# Reading the interface of a minibinder against an archaeal DjlA domain protein

A protein surface that mixes hydrophobic patches with charged side chains poses a chemical problem: a binder must displace water from the former without stranding the latter. The target here, an archaeal co-chaperone DjlA N-terminal domain-containing protein, presents such a surface to a helical minibinder of 87 residues.

Target sequence: MFPDSIQLLSENGRKRHANLLIIIAGADGELVREEIAAIESAMGLMMIHPNVRTELRSQFADPIDLDLLLKEMDAAELRLALKNGAIVAAVDGEYDNNEILLLKKIAATAGVSDARLKQLLNWVRNMWKLEAKGRQIVGSPMQGDDSQ

Starting binder: SDDDEDEEKERRFVKMATRIFMIFFGMGWYADILRAFFRDVHRALAAGGGRAAAYKVRERYKPYAPSPEDAYNALEFAYNMYNKLNN

Folding the sequences together gives this model.
């Protein structure tokens, strides 16, 4: 299901999509070089496709020019990445300023107005709230059910 | 303090493991459960329990994973990421 509709992308479209989502995931500046190398190594040990590992390494060792990446993406690719990137960035419940600035740049490139971007971000926050409610209704390991 | 530093390491691990895992493996998990899973794996490994302790965490979370394959993938990702960061 997520990422939504990526199976409709070409192989290169999926690579561009993943690259942009990784840039969004690291936009708050909390990803350090050591963590990036650990992520790449973990994916290599899980035999993740070598092209994906190479793209991750390129993102952090020799930062990709974001403007060149956005220029290669058509509006449908950009709008898909905007939606999926917004979802991933808010998984812990908040956007920081650097993530918002990056999402605004992607939206402008895709022809998505600031008003529509605000609607998307609000929708994403509500989506995560509903997902958390669903978990609470059915219970989880965090509720101490294993104490029995 | 050391306790604050350990909590920050756990927070960073959980945040990035969750985001990256979702990018490459999808959003089949409830996000809160996936984060709790990565937190518990990190805690088990940080306590020195090794792969055996991490496997016990996976067995506890298996009923909440989208599939047994997703539980396997999430454990292997977290274990390998932790080891690279700390060994």
């Amino acid at each position: 299901m997520f990422p939504d509709s990526i199976q409709l992308l070409s192989e290169n479209g999926r690579k561009r999509h993943a690259n942009l989502l990784i840039i969004i995931a690291g936009a708050d500046g909390e990803l350090v070089r050591e963590e990036i190398a650990a992520i790449e190594s973990a994916m290599g040990l899980m035999m993740i496709h070598p092209n994906v590992r190479t793209e991750l390494r390129s993102q952090f060792a020799d930062p990709i020019d974001l403007d060149l990446l956005l220029k290669e993406m058509d509006a449908a690719e950009l709008r898909l990445a905007l939606k999926n990137g917004a979802i991933v960035a808010a998984v812990d419940g908040e956007y920081d300023n650097n993530e918002i600035l990056l999402l605004k740049k992607i939206a402008a490139t895709a022809g998505v107005s600031d008003a529509r971007l605000k609607q998307l971000l609000n929708w994403v926050r509500n989506m995560w709230k509903l997902e958390a409610k669903g978990r609470q209704i059915v219970g989880s390991p965090m509720q101490g059910d294993d104490s029995q | 303090s050391d306790d604050d530093e350990d909590e920050e390491k756990e927070r960073r691990f959980v945040k990035m493991a969750t985001r990256i895992f979702m990018i490459f493996f999808g959003m089949g998990w409830y996000a809160d459960i996936l984060r709790a899973f990565f937190r518990d794996v990190h805690r088990a490994l940080a306590a020195g329990g090794g792969r055996a302790a991490a496997y016990k965490v996976r067995e506890r979370y298996k009923p909440y994973a989208p599939s047994p394959e997703d539980a396997y993938n999430a454990l292997e990702f977290a274990y390998n990421m932790y080891n690279k960061l700390n060994n």

Every structure and verdict below comes from computation, and no affinity has been measured. Mutations always refer to the binder. Each mutant is built on and compared with the baseline, meaning the best design so far.

## Helix 1 and its partners in helices 3 and 4

Q: I only have budget for mutants that improve binding. Does M22->F with F25->I and Y64->N qualify?

A: It doesn't; predicted binding falls sharply. In the baseline, binder M22 rests against target V88, V91 and W128, binder F25 against target M46 and I48, and binder Y64 against target P141. The mutant cannot be placed reliably. Reshaping these patches together may spoil the fit, but no single mutation can be blamed.

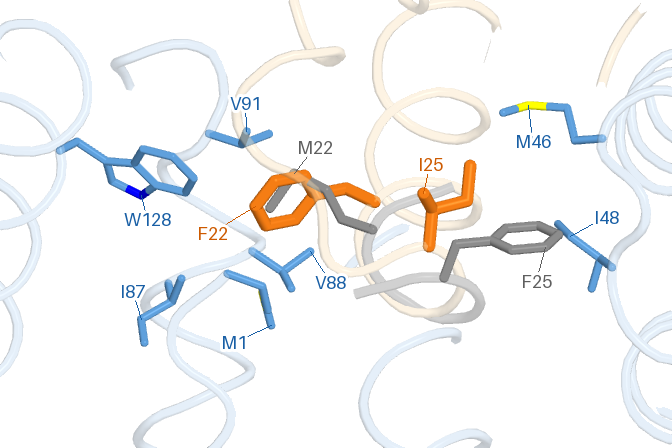
M22->F and F25->I, with old side chains gray and new ones orange, beside target residues in blue, including M46, I48, V88, V91 and W128. Only one of the repeated predictions is pictured each time, with dashes for its possible hydrogen bonds; the text counts only contacts that most of the models share.

Q: How does M22->L with Y64->Q alter the way the binder recognises the target?

A: Recognition is predicted to worsen. Leucine is hydrophobic like methionine but branched, so it may adapt less well to target V88, V91 and W128. Glutamine removes the ring that meets target P141. Without a dependable bound structure, both explanations remain guesses.

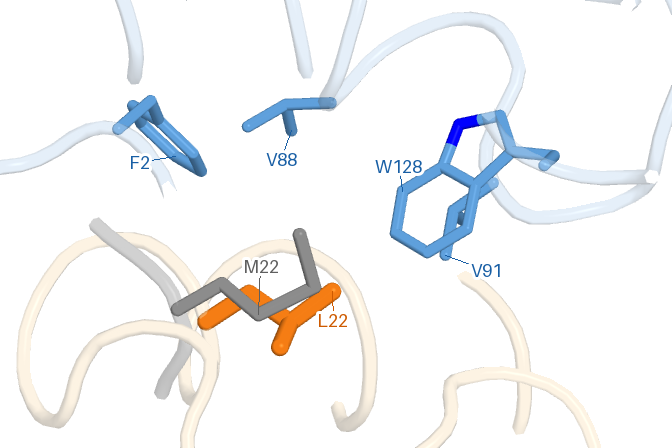
M22->L near target F2, V88, V91 and W128.

Q: Does the F77->I mutant hold on to the target more tightly?

A: Seemingly yes; its predicted grip tightens. On helix 4, phenylalanine touches target A42, M43 and M46, whereas isoleucine touches A38, A42 and L45. Binder I20 gains target E35 and A38, and binder F24 gains target I39 while losing V52. The smaller side chain may let the helices settle differently. F77->I enters the baseline.

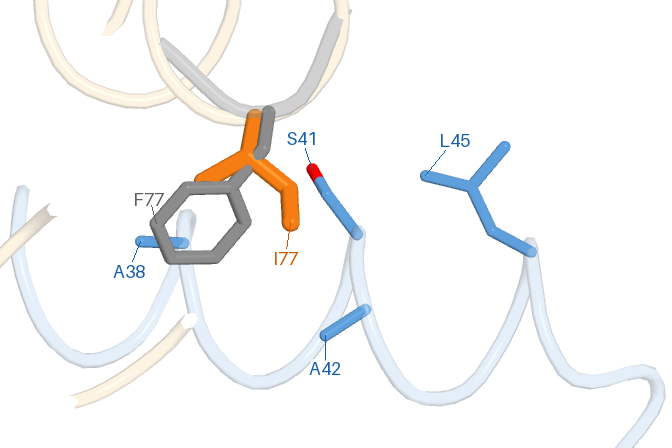
F77->I near target A38, S41, A42 and L45, with the old binder laid onto the new pose.

Q: What happens to binding when the binder carries R19->I and F25->I?

A: Modelled binding deteriorates greatly. Binder R19 forms salt bridges with target D92 and E99 and hydrogen bonds to the backbone of A25 and A89, none of which an isoleucine side chain can do. Binder F25 covers target A42, L45 and M46. Either change could explain why no convincing complex emerges.

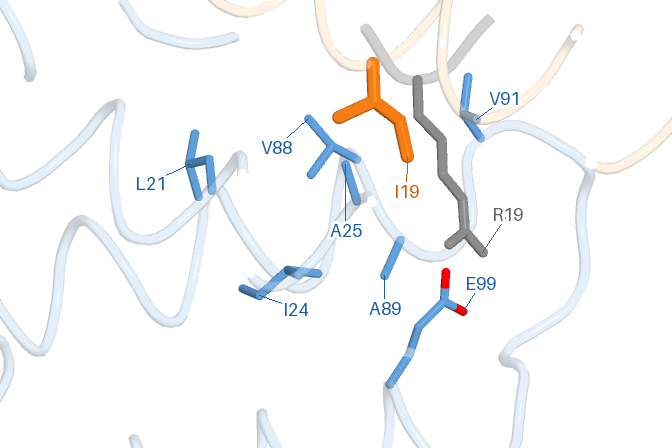
R19->I near target A25, V88, A89 and E99.

## Charged contacts and the loop after helix 1

Q: How does R19->K with Y30->P change affinity for the target?

A: The pair is predicted to raise it. Lysine keeps the salt bridge to target E99 and adds contact with V91, although the D92 bridge and backbone hydrogen bonds go. Proline touches target E131 and R135, as tyrosine does, and may stiffen the loop leading into helix 2. The credit cannot be divided, and both mutations join the baseline.

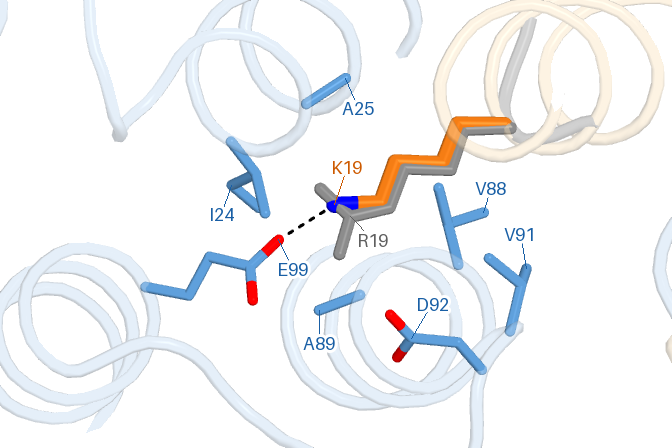
R19->K near target A25, V88, A89, V91, D92 and E99.

Q: Assume K84->E is introduced. Is binding predicted to drop?

A: Yes, it is predicted to drop. Binder K84 sits near the like charge of target R33, so reversing it looks attractive. Both side chains lie against target R33, E34 and A37, but the mutant lacks a backbone hydrogen bond to R33. That loss, or repulsion from E34, may outweigh any relief.

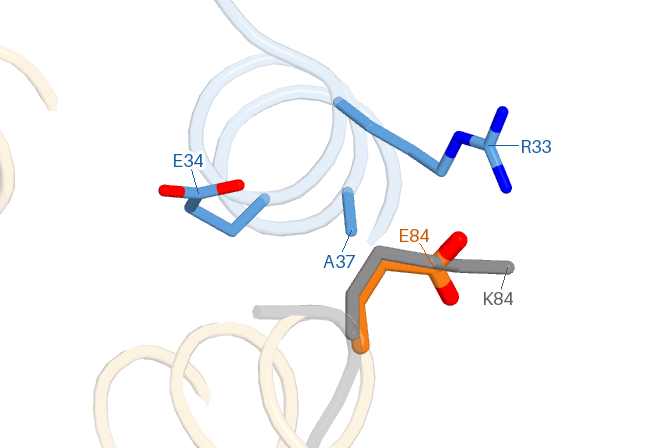
K84->E beside target R33, E34 and A37.

Q: With budget only for improved binding, does P30->F qualify?

A: It doesn't; computed binding goes down steeply. Phenylalanine still meets target E131 and R135, so the local contacts explain little. Nearby, binder A31 and R35 lose target V91, though other contacts appear. Proline may matter more for the shape it gives the loop than for what it touches.

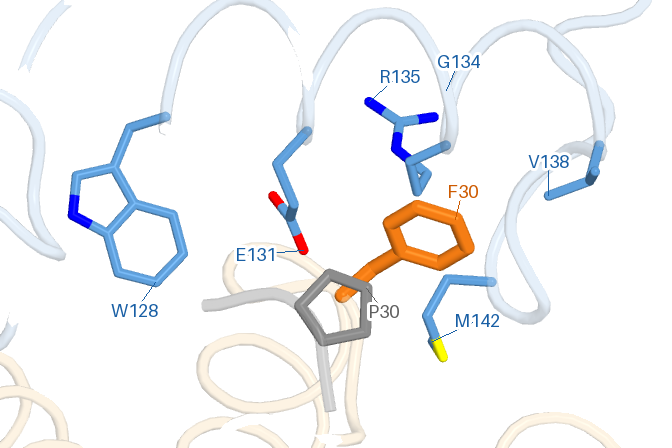
P30->F near target W128, E131, G134 and R135.

Q: How does I23->F with P30->V alter recognition of the target?

A: Predicted recognition becomes much worse. Binder I23 nestles among target L21, I22 and V88, where a phenyl ring may not fit, while valine removes proline's constraint on the loop. No trustworthy pose is available to distinguish these possibilities.

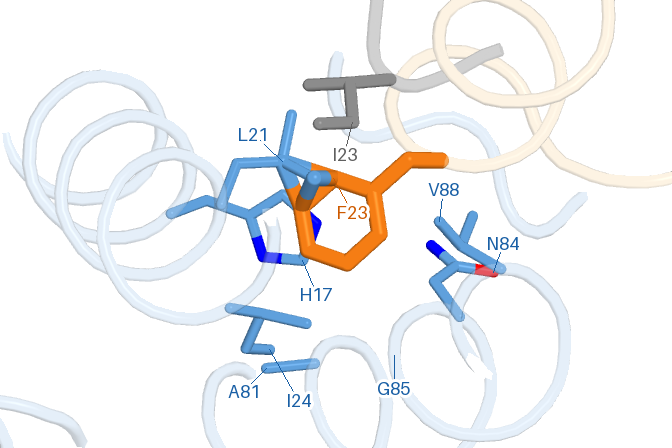
I23->F near target L21, I24, N84 and V88.

## The contact faces of helices 1 and 2

Q: Does the A36->D mutant hold the target more tightly?

A: Seemingly not; its modelled grip loosens. Binder A36 on helix 2 lies against target G144, whereas aspartate finds no lasting partner. The target loop continues with D145 and D146, so an added negative charge is plausibly unwelcome.

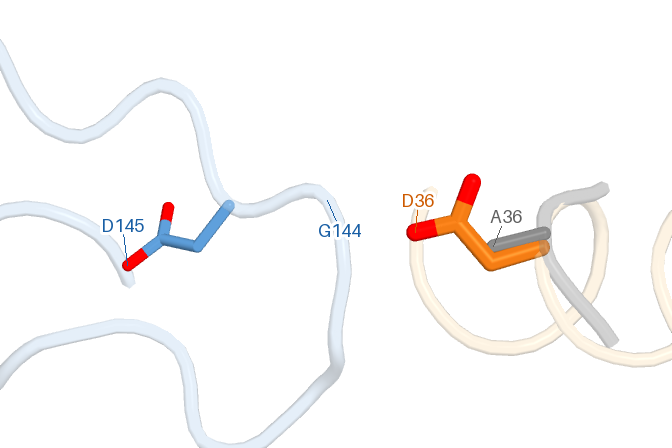
A36->D beside target G144 and D145.

Q: What happens to binding when the binder carries T18->F?

A: Binding is expected to deteriorate severely. Threonine on helix 1 touches target V91, and phenylalanine reaches W128 as well. However, binder M27 loses target P3 and I87, and binder P30 loses target E131. The ring may gain its contact by displacing the neighbouring loop.

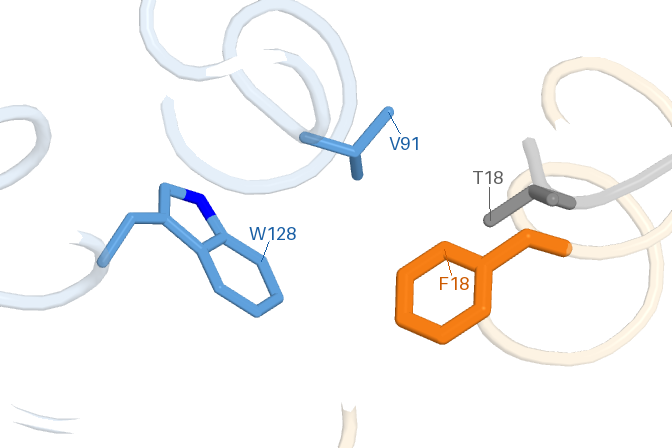
T18->F beside target V91 and W128.

Q: How does I20->D change affinity for the target?

A: It lowers predicted affinity a great deal. Binder I20 lies against target E35, A38 and I39, and the mutant has no reliable bound arrangement. Aspartate would probably pay to shed its water in this largely nonpolar spot, with the like charge of target E35 close by.

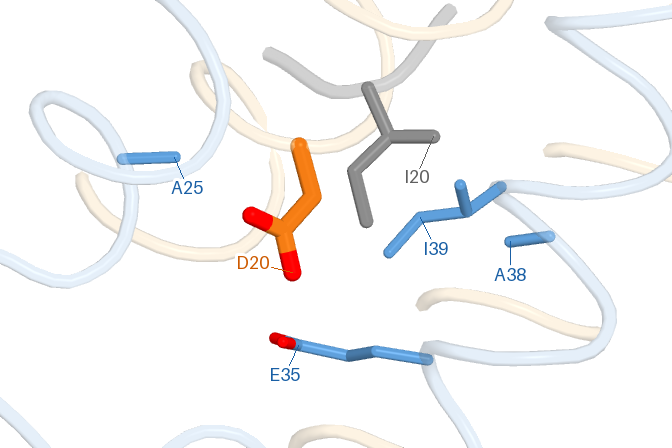
I20->D near target A25, E35, A38 and I39.

Q: Assume R12->K, A31->W and Y61->G are introduced. Is binding predicted to drop?

A: Yes, the predicted drop is large. Binder R12 pairs with target E35, binder A31 fits against target V91 and W128, and binder Y61 has no persistent target contact. Tryptophan could crowd the interface, glycine could weaken helix 3, and lysine could alter the salt bridge. The modelled complex is too uncertain to say which matters.

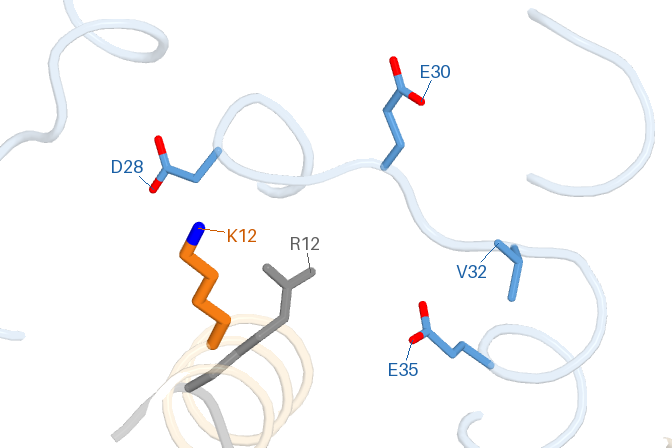
R12->K near target D28, E30, V32 and E35.

## Around the target's acidic loops

Q: I can only afford mutants that improve binding. Does K15->L qualify?

A: It doesn't; predicted binding is about flat. Lysine on helix 1 forms salt bridges with target D28 and D96, and leucine trades them for contact with D92. Those bridges may contribute little overall, as is common for charges that water can also satisfy. The baseline keeps lysine.

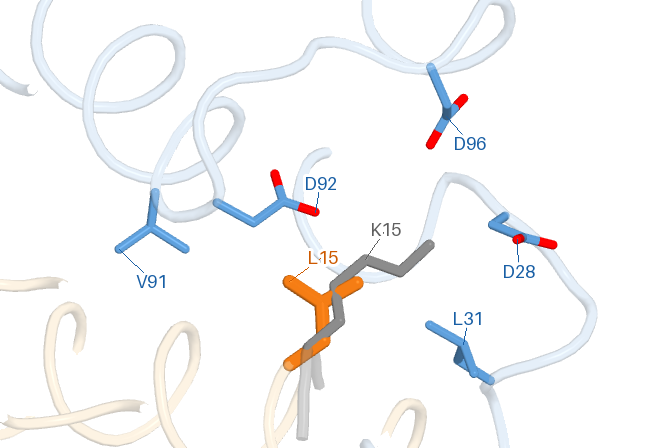
K15->L near target D28, L31, D92 and D96.

Q: How do K19->N, F25->W and K84->S together alter recognition?

A: Computed recognition worsens dramatically. Asparagine cannot replace the salt bridge from binder K19 to target E99. Tryptophan adds bulk opposite target A42, L45 and M46, and serine offers less surface to target R33, E34 and A37. Any of these could contribute, and the mutant's placement is unresolved.

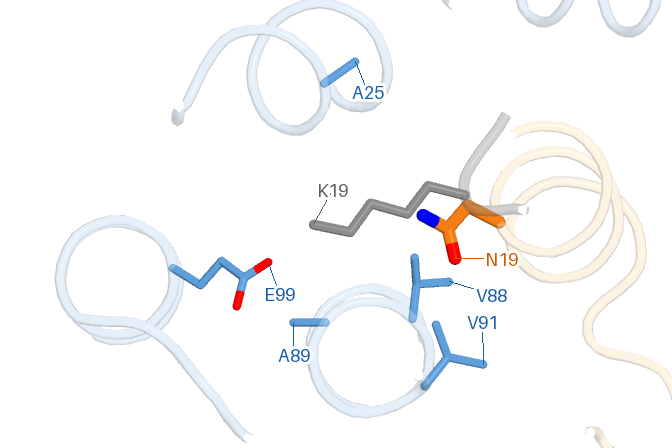
K19->N near target A25, V88, A89, V91 and E99.

Q: Does the R39->H mutant hold on more tightly?

A: Seemingly not; its grip is predicted to loosen. Binder R39 on helix 2 only grazes target D145, and histidine makes no sustained contact. So faint a contact is a thin explanation, but shorter, mostly neutral histidine may also forfeit longer-range attraction to the acidic loop.

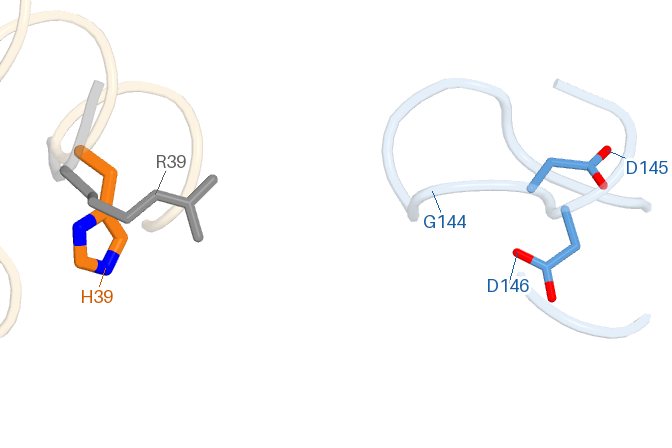
R39->H near target G144, D145 and D146.

Q: What happens to binding when the binder carries K15->T, D40->R and I77->F?

A: Binding is predicted to improve. Threonine exchanges lysine's salt bridges for contact with target L31. Arginine hydrogen bonds to the backbone of target D146, where aspartate has no stable partner, and may also relieve repulsion. Phenylalanine keeps target A38 and A42 and adds packing and a backbone hydrogen bond with S41. Meanwhile, binder R12 shifts from target E35 to E30, L31 and E34.

All three mutations enter the baseline, with none credited alone. Since F77->I helps by itself in the starting design, phenylalanine's return may either suit this new setting or be offset by its companions.

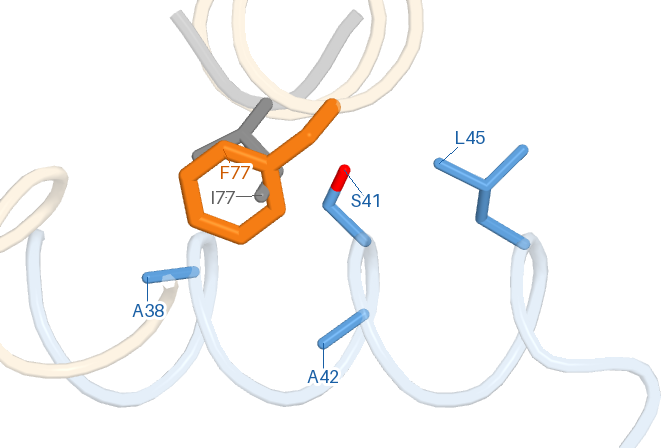
I77->F near target A38, S41, A42 and L45.

## The start of helix 2 and its neighbours

Q: How do M22->F, F25->V and D32->V change affinity?

A: They lower expected affinity substantially. In the baseline, binder M22 meets target V88, V91 and W128, binder F25 covers target A42, L45 and M46, and binder D32 forms a salt bridge with target R135. No credible pose results, perhaps because hydrophobic fit and charge pairing are disturbed together.

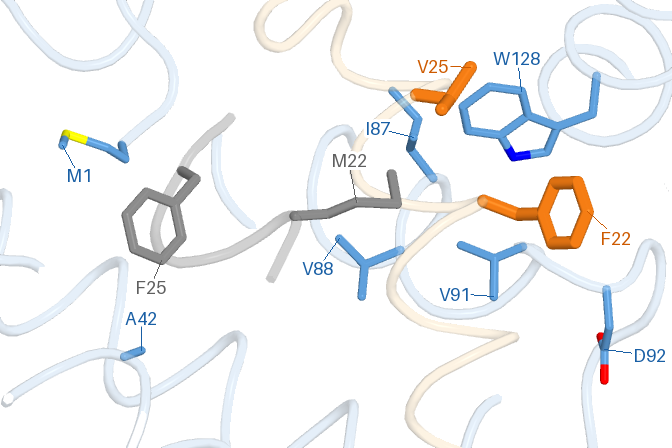
M22->F and F25->V near target A42, V88, V91 and W128, with the mutant laid onto the earlier design's pose.

Q: Assume D32->Y is introduced alone. Is binding predicted to drop?

A: Yes, it is predicted to fall a long way. Tyrosine removes the charge that pairs with target R135 and adds a bulky ring, and the binder no longer docks convincingly. This suggests that the salt bridge matters, although crowding or a less stable start to helix 2 could also contribute.

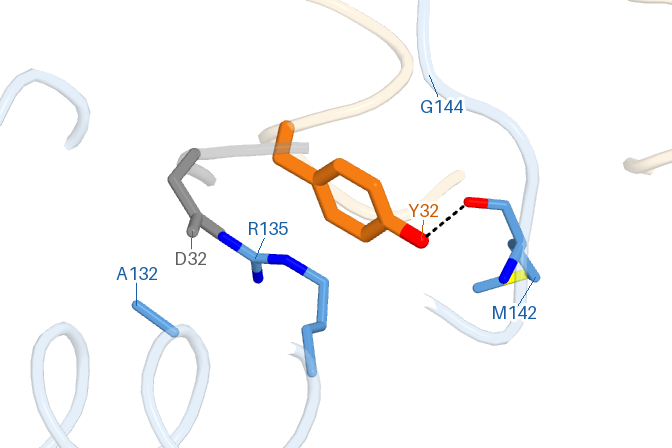
D32->Y near target A132, R135, M142 and G144.

## The whole interface

The best design overall is the baseline formed by K15->T, D40->R and I77->F. It differs from the start by K15->T, R19->K, Y30->P and D40->R, with position 77 back at phenylalanine. Its predicted binding is far better than that of the start, and its interface is modelled with confidence.

Final binder: SDDDEDEEKERRFVTMATKIFMIFFGMGWPADILRAFFRRVHRALAAGGGRAAAYKVRERYKPYAPSPEDAYNALEFAYNMYNKLNN

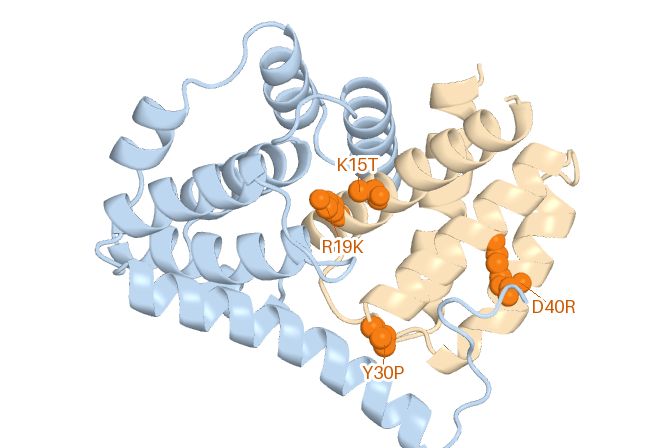
The final complex, with the target pale blue, the binder pale orange and side chains that differ from the start shown as orange spheres.

The predictions favor a closely fitted hydrophobic face on helix 1. Binder I20 meets target A38 and I39, binder M22 and I23 gather around target V88, and binder F24 and F25 cover target A42 and M46. Evidence for positions 22, 23 and 25 comes from combined mutations, and position 24 is untested. On helix 4, both isoleucine and phenylalanine at position 77 appear in improved designs.

Around that face, the favored binders place a long positive side chain at 19 opposite target E99, proline at 30, and aspartate at 32 opposite target R135. They keep positions 18, 31 and 36 small, and the best turns arginines at 39 and 40 toward target D145 and D146. Binder position 15 appears tolerant and needs no charge.

The predictions argue against acidic residues at binder positions 20, 36 and 84, histidine at 39, and aromatic rings at 18, 30 and 32.